# Reshaping a minibinder against a Fusobacterium AAA domain protein

Our target is an AAA domain-containing protein from Fusobacterium, or possibly one domain of it: MEKGKKKDGKIISFMNMKGGVGKTSLCVNLAVILAKKYKKKILIVDMDPQMNATQYLFKKEIYDKEFFEKKKTIYELFKIFQAESTECNVIDGVSNKKNLSQKKSNINDIIVAKEENLDMIVGNFEMTTLALLGSSDISSVLVNYFKEQKIVQKYDFIFIDCPPTSSIYTTAALLATNYYILVVKTDFFSKLGISMMKKAIEKHNQKNQHTKVELLGIICNMYREKQDKNLLKDIREKYSQDFFETIIPMKIIKIDDYSPEFFIKTDGLKKCTKELAKEFLKRLEEEK

Our starting design is a 64-residue minibinder: MNEFFAFFEGLSDEEILELFLELKEDMREYGFSDEEIKEKLRYYLQQFGKNFNVDEFVEELMSR

Predicted structure:
């Protein structure tokens, strides 16, 4: 083995149990800081049919014209395997194994550049309407695509913005994932959500013994110092080493402040996100 | 928007029971009344969207 060989990129899924915790904005802001400040090569994968990460990064006009109309979205990845599944069910006597190989080669152009060091596979609302049969090949779509495209050789980090619901898309993300980050708000019932997520991932790992998804950590977002301090202390006692030390305060981010640069508009959030990036890298041991 | 999403397809009824028993006991220790506990258990169990009889499941939780 070559000494000093660059390590393969890490695939990180961002997850939440409850809407309204700011997971997507946290995912995008962390990716931007890593790309711009730390010069890390980042790929963002928008697996949520609501397309929140895509909408953060691209104006609707650009998305419609350059990605949706040109069939350059995450939908193309799953659509091809749905058609393949239908073809495979057609016949015993006339097997066309070569069609499988040809269809796989047609997916190569769905990665789009946003800016230096930051690329994306954009989302598509049509994911809500895609009828998927319960084939294990469909669940493997993302991990097989990543392998064929040598994604972990091209990027330092791959961030998957997961939908908040259990679905074939969530399963596909987890099959490709090395680590997950759980984003929470502080409330009494967050312990239930944390315990449930941990058990769900444990079950996933039991079913898929060739890969193991590990918790990188839990990020407390939208923190309110006066209201949340004692409750957060109690939750952290139960999950001591799982929580990031960096805590993201509650701030109002006005929709008019969003821009194509997608940097954090408030000084407090920018500073906290830089601290989060430093801790993220430390947890992955990138700074040895 | 603030719905508790069921990320738990694949958990058995027994695994769900175990998680909610822990929640019930945490709520009791914190000082919630039985009425408040029932309300919260019902609320979160409804997020699973499964073939539960939620009221029967809550009664089983409270009986333990």
């Amino acid at each position: 083995m070559e000494k000093g060989k660059k390590k393969d990129g890490k695939i990180i899924s961002f997850m939440n149990m409850k809407g309204g915790v700011g997971k997507t904005s946290l995912c995008v802001n962390l990716a931007v800081i890593l790309a711009k400040k730390y010069k890390k090569k980042i790929l963002i994968v928008d697996m949520d049919p609501q397309m929140n990460a895509t909408q953060y990064l691209f104006k609707k006009e650009i998305y419609d014209k350059e990605f949706f109309e040109k069939k350059k979205t995450i939908y193309e990845l799953f659509k091809i395997f749905q058609a393949e599944s239908t073809e495979c069910n057609v016949i015993d006597g006339v097997s066309n194994k070569k069609n499988l190989s040809q269809k796989k080669s047609n997916i190569n152009d769905i990665i789009v550049a946003k800016e230096e060091n930051l690329d994306m596979i954009v989302g598509n609302f049509e994911m809500t309407t895609l009828a998927l049969l319960g084939s294990s090949d469909i669940s493997s779509v993302l991990v097989n695509y990543f392998k064929e495209q040598k994604i972990v050789q091209k990027y330092d980090f791959i961030f998957i913005d997961c939908p908040p619901t259990s679905s074939i898309y969530t399963t596909a993300a987890l099959l490709a994932t090395n680590y997950y980050i759980l984003v929470v708000k502080t409330d009494f019932f967050s312990k239930l959500g944390i315990s449930m997520m941990k058990k769900a991932i444990e079950k996933h790992n039991q079913k898929n013994q060739h890969t193991k998804v590990e918790l990188l950590g839990i990020i407390c977002n939208m923190y309110r110092e006066k209201q949340d301090k004692n409750l957060l202390k109690d939750i952290r006692e139960k999950y001591s080493q799982d929580f990031f030390e960096t805590i993201i305060p509650m701030k109002i981010i006005k929709i008019d402040d969003y821009s194509p640069e997608f940097f954090i508009k408030t000084d407090g959030l920018k500073k906290c996100t830089k601290e989060l990036a430093k801790e993220f890298l430390k947890r992955l041991e990138e700074e040895k | 928007m603030n719905e508790f999403f069921a990320f738990f397809e694949g958990l058995s009824d027994e695994e769900i029971l175990e998680l909610f028993l822990e929640l019930k006991e945490d709520m009791r220790e914190y000082g919630f009344s039985d009425e408040e506990i029932k309300e919260k258990l019902r609320y979160y169990l409804q997020q699973f969207g499964k073939n539960f009889n939620v009221d029967e499941f809550v009664e089983e939780l409270m009986s333990r």

Let's look at the site. The target offers a hydrophobic helical surface made of Phe188, Phe189, Leu192, Met196, Met197 and Ala200, bordered by Lys191, Lys199, Lys203 and Lys238. Beside it are loops carrying Met17 and Pro164 to Ser166. The binder's first helix sits by those loops, its second runs along the hydrophobic surface, and its third adds support.

Every structure and binding outcome we discuss is a computational estimate, with no measurement behind it. Each round mutates the best design so far, which we call the working design.

## 1. K40F

We begin in the binder's third helix, where Lys40 rests against the target's Phe189. With phenylalanine here, predicted affinity falls sharply, and we keep the lysine. Pairing aromatic rings sounds reasonable, but the mutant cannot be placed reliably on the target, so we have no contacts to explain the loss.

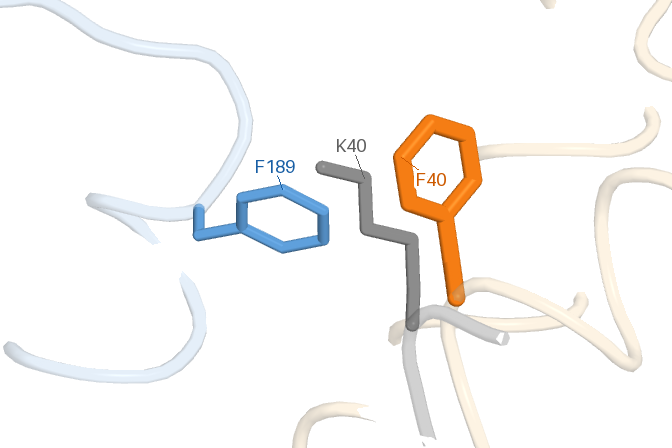
K40F beside the target's Phe189, with the old side chain in gray, the new one in orange and the target in blue. Only one of the repeated predictions is pictured each time, with dashes for its possible hydrogen bonds; the discussion ignores those that don't recur across predictions.

## 2. F8E

Phe8, in the binder's first helix, lies against the target's Met196 and Ala200. Changing it to glutamate is predicted to be neutral and is not adopted. The glutamate only grazes Met196, while the binder's Phe7 picks up Ala200, which may compensate.

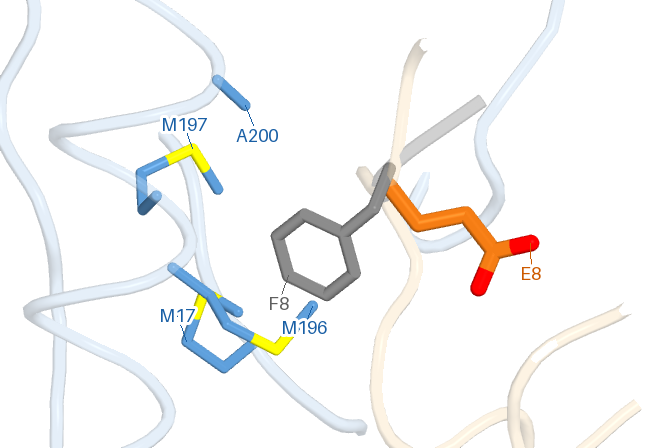
F8E with the target's Met17, Met196, Met197 and Ala200.

## 3. F8Y and D26K

Now that same Phe8 becomes tyrosine, and the binder's Asp26, which forms a salt bridge from the second helix to the target's Lys191, becomes lysine. The pair is predicted to weaken binding, so we drop it. No dependable pose emerges. Repulsion between the lysines is plausible, but we cannot separate it from the tyrosine's effect.

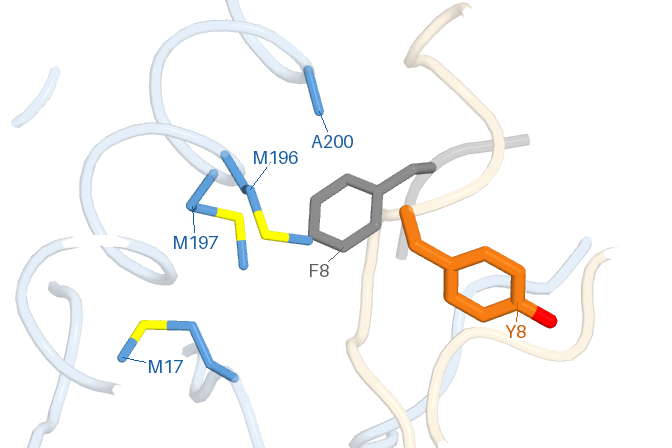
F8Y among the target's Met17, Met196, Met197 and Ala200.

## 4. E22N

Glu22, on the binder's second helix, pairs with the target's Lys238. When it becomes asparagine, predicted affinity holds about level, and the working design stays as it is. The asparagine finds no lasting partner, suggesting that this salt bridge contributes little.

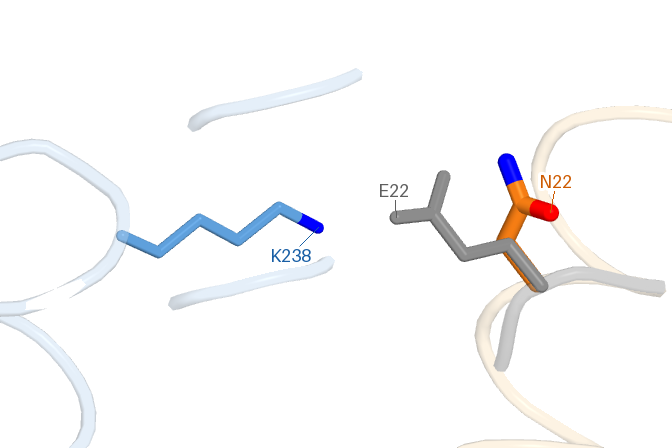
E22N next to the target's Lys238.

## 5. L19K

On the same helix, Leu19 sits against the target's Ser195, Met196 and Lys199. A lysine here is predicted to be deleterious, and leucine stays. The pose is too uncertain to read, though burying a positive charge near Lys199 would probably be costly.

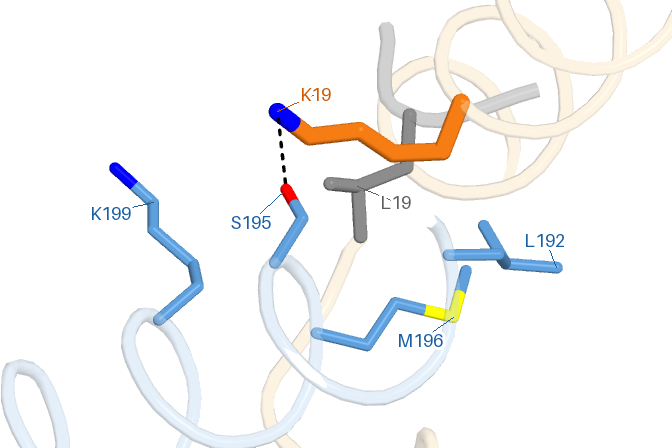
L19K with the target's Leu192, Ser195, Met196 and Lys199.

## 6. F7T

The binder's Phe7 reaches from the first helix to the target's Met15, Met17, Thr165, Ser166, Thr170 and Met197. Threonine leaves predicted binding essentially unchanged and is not carried forward. Yet it makes no persistent contact, so the ring apparently contributes less than its many neighbours would suggest.

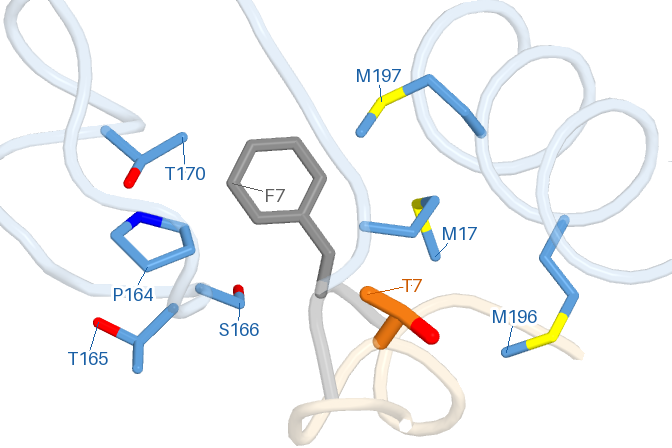
F7T amid target residues including Met17, Thr165, Ser166, Thr170 and Met197.

## 7. L23Y

Leu23, in the binder's second helix, touches the target's Phe189. With tyrosine in its place, the modelled interface improves, and this becomes the working design.

Tyr23 lies against the target's Phe188 and Leu192. Around it, the binder's Phe4 gains Phe189, Met27 and Lys40 lose it, and Asp26 gives up its salt bridge to Lys191. A broad aromatic ring probably covers this hydrophobic patch better than leucine does.

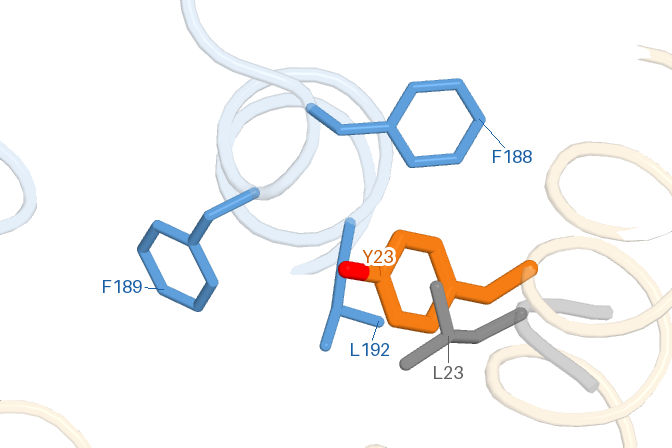
L23Y beside the target's Phe188, Phe189 and Leu192.

## 8. F7S and D26E

The binder's Phe7 now touches the target's Ser166, Thr170, Met197 and Ala200, while its Asp26 leans on Phe188 and Lys191 and pairs with Lys238. We make them serine and glutamate, respectively. Predicted affinity falls, and we keep neither.

Ser7 forms a backbone hydrogen bond with the target's Ser166, and Glu26 retains only the salt bridge. Lost packing at either position could be responsible.

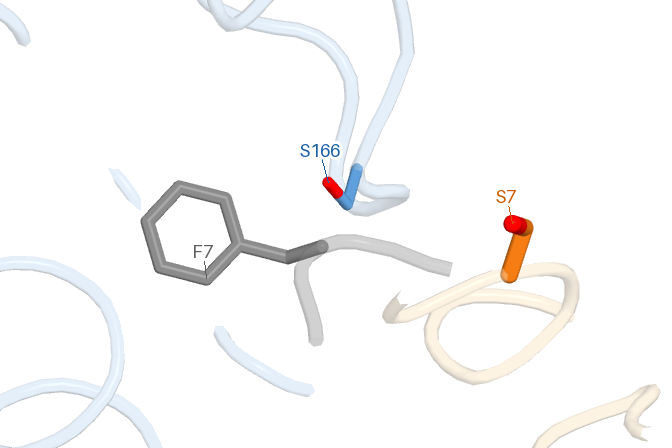
F7S near the target's Ser166, with the old binder laid onto the new pose.

## 9. F7V

Starting from those same Phe7 contacts, we try valine. This design is predicted to bind more tightly, and we carry it forward.

Val7 meets the target's Met17 and Met196. The binder's Ala6 settles against Thr165 and Ser166, and its Glu15 against Lys203. Perhaps a compact side chain lets the helix seat better, while valine offers hydrophobic contact that the similarly shaped threonine does not.

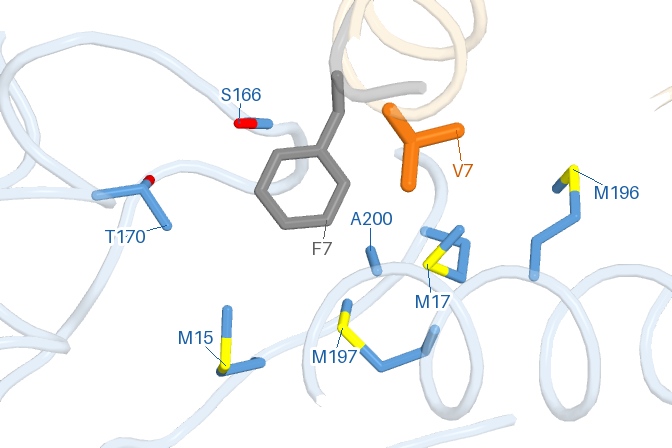
F7V with target residues including Met17, Ser166, Met196 and Met197.

## 10. A6S and L19F

The binder's Ala6, against the target's Thr165 and Ser166, becomes serine, and its Leu19, against Ser195 and Met196, becomes phenylalanine. The modelled interface deteriorates, so both are discarded.

The contacts hardly explain this. Ser6 hydrogen-bonds to the target's Pro164, Ser166, Ser167 and Thr170, and Phe19 adds Leu192 and Lys199, although the binder's Asp26 loses Lys191 and Lys238. Burying a hydroxyl or accommodating a ring may cost more than it returns.

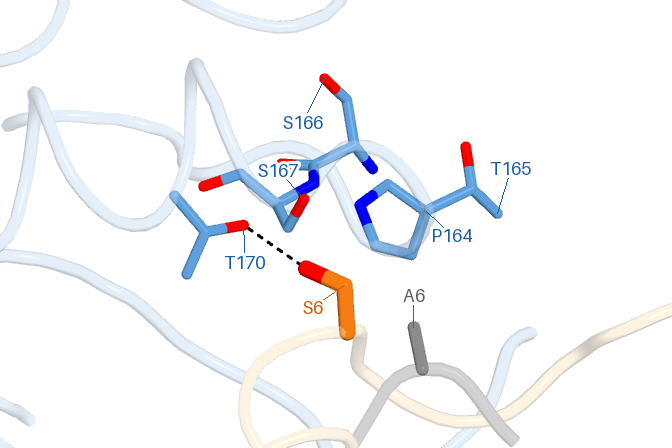
A6S with the target's Pro164, Thr165, Ser166, Ser167 and Thr170.

## 11. V7L

Next the binder's Val7, touching the target's Met17 and Met196, grows into leucine. The mutant is predicted to bind more weakly, so valine stays. Leu7 contacts the target's Met197 and Ala200, while the binder's Ala6 loses Thr165, and its Gly10 and Glu15 lose contacts with Lys203. The extra bulk may shift the first helix.

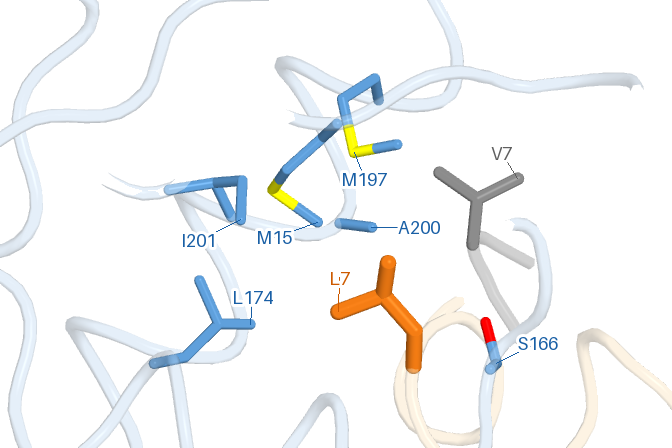
V7L near target residues including Met197, Ala200 and Ile201, with the old binder overlaid on the new pose.

## 12. E15A and L19A

Glu15, in the binder's second helix, touches the target's Lys199 and forms a salt bridge with Lys203, while Leu19 covers Ser195 and Met196. Both become alanine. Predicted affinity falls steeply, and we reject the pair.

Ala15 only brushes the target's Lys199, and Ala19 touches that lysine in place of its former partners. Losing the salt bridge, the hydrophobic cover or both is the likely cause.

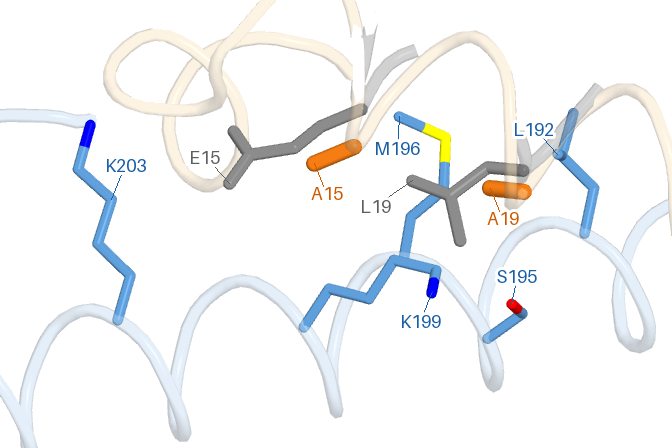
L19A and E15A with the target's Leu192, Ser195, Met196, Lys199 and Lys203.

## 13. F5S and F48L

Neither Phe5, in the binder's opening loop, nor Phe48, in its third helix, holds a consistent target contact at this point. They become serine and leucine, respectively. Together they are predicted to strengthen binding, and both join the working design.

Ser5 rests on the target's Met17, their backbones hydrogen-bonded, and Leu48 reaches the target's Met196. Smaller side chains may allow a closer approach, though we cannot credit either alone.

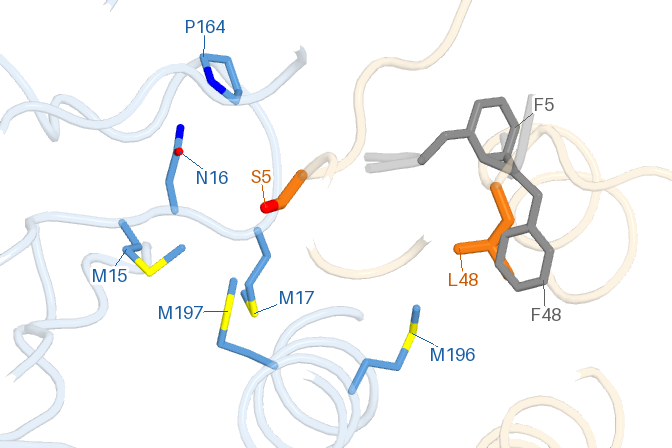
F5S and F48L near target residues including Met17 and Met196, with the old binder superimposed on the new pose.

## 14. F4L and G10L

The binder's loop residue Phe4 touches the target's Lys18 and Phe189, and its first-helix Gly10 makes a backbone hydrogen bond to Lys203. With leucine at both positions, predicted affinity rises, and we keep the pair.

Leu4 retains Phe189, Leu10 preserves the hydrogen bond and adds the target's His204, and the binder's Phe20 gains Met196. The added packing may help, but the mutations are not tested separately.

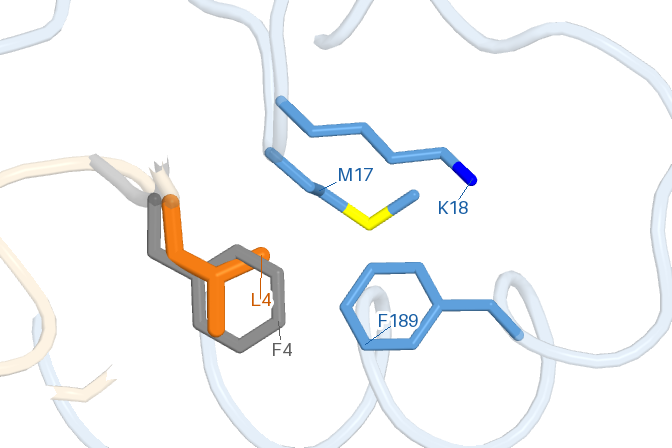
F4L beside the target's Met17, Lys18 and Phe189.

## 15. M1Q and K40F

The binder's Met1 and Lys40 currently have no stable target partners. Changing them to glutamine and phenylalanine is predicted to be deleterious, and neither is kept.

Gln1 stays unengaged, and Phe40 merely skims the target's Phe188 and Phe189. Meanwhile the binder's Asp26 and Met27 lose Phe188, and its Tyr30 loses Leu231. The ring may disturb the second helix, which would also fit round 1.

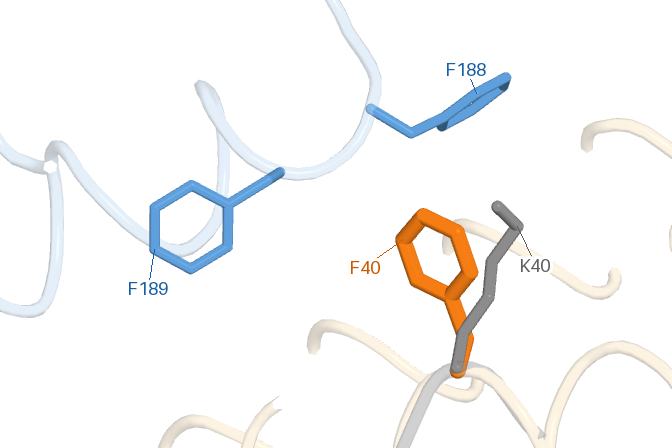
K40F with the target's Phe188 and Phe189.

## 16. E9Y and Y23R

Glu9, in the binder's first helix, grazes the target's Ser167 and becomes tyrosine. Tyr23, spanning the target's Phe188, Phe189 and Leu192, becomes arginine. The modelled interface deteriorates greatly, and we discard both.

Tyr9 finds no regular partner. Arg23 loses Phe189 and approaches the target's Lys191, while the binder's Tyr30 loses Phe188 and its Glu22 loses the Lys238 salt bridge. Charge repulsion and poorer aromatic packing are likely causes, though Tyr9 may contribute.

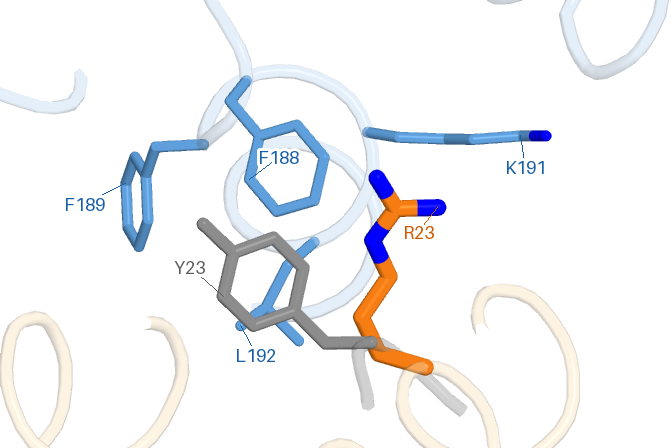
Y23R among the target's Phe188, Phe189, Lys191 and Leu192.

## 17. Y30R

Tyr30, on the binder's second helix, lies against the target's Phe188 and Leu231. Arginine here is predicted to weaken binding, so tyrosine stays. Arg30 keeps Phe188 and gains a salt bridge to the target's Asp234, but loses Leu231 and sits near Lys191. The bridge apparently cannot offset the repulsion and lost packing.

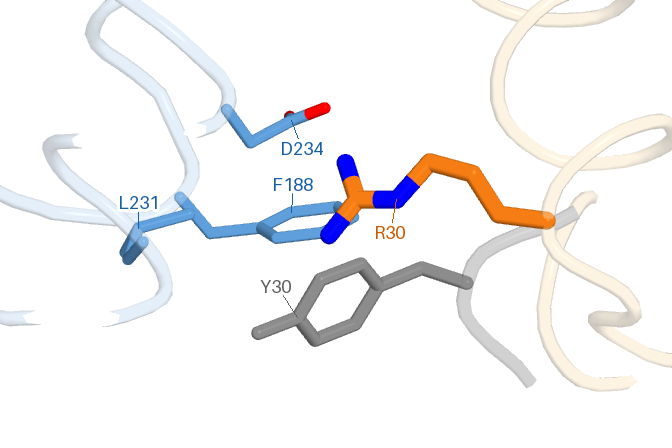
Y30R with the target's Phe188, Leu231 and Asp234.

## What this target wants

The best design comes from round 14. It carries F4L, F5S, F7V, G10L, L23Y and F48L, has a confidently modelled interface, and is predicted to bind far more tightly than the start.

Here is its sequence: MNELSAVFELLSDEEILELFLEYKEDMREYGFSDEEIKEKLRYYLQQLGKNFNVDEFVEELMSR

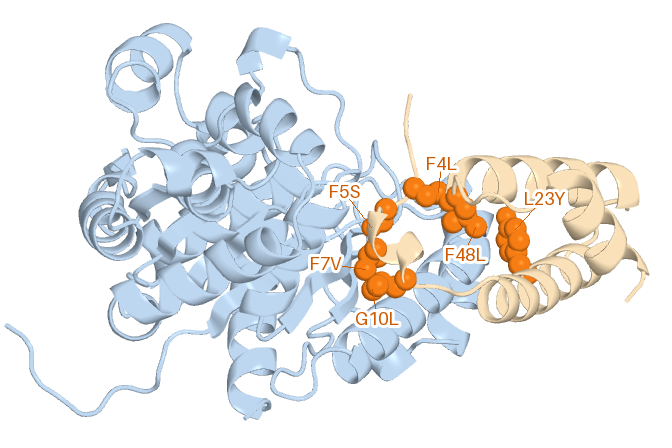
The whole final complex, with the target in pale blue, the binder in pale orange and the side chains that differ from the start as orange spheres.

So what do the predictions favor? Along the binder's second helix, they favor aromatic Tyr23 and Tyr30 around the target's Phe188, leucine at position 19 over the target's Met196, and probably an acid at position 15 facing its Lys203. The salt bridge from the binder's Glu22 looks dispensable.

Near the target's loops, they favor compact, hydrophobic valine at binder position 7, with Ser5 and Ala6 making backbone hydrogen bonds. Leucines at binder positions 4, 10 and 48 complete the packing, although these, like Ser5, are supported only by paired mutations.

They argue against phenylalanine at binder position 40, lysine at 19, and positive charges at 23, 26 or 30 near the target's Lys191, although of those three only position 30 is tested alone. And be wary of contacts gained at a neighbour's expense: predicted affinity can fall even as new hydrogen bonds and salt bridges appear.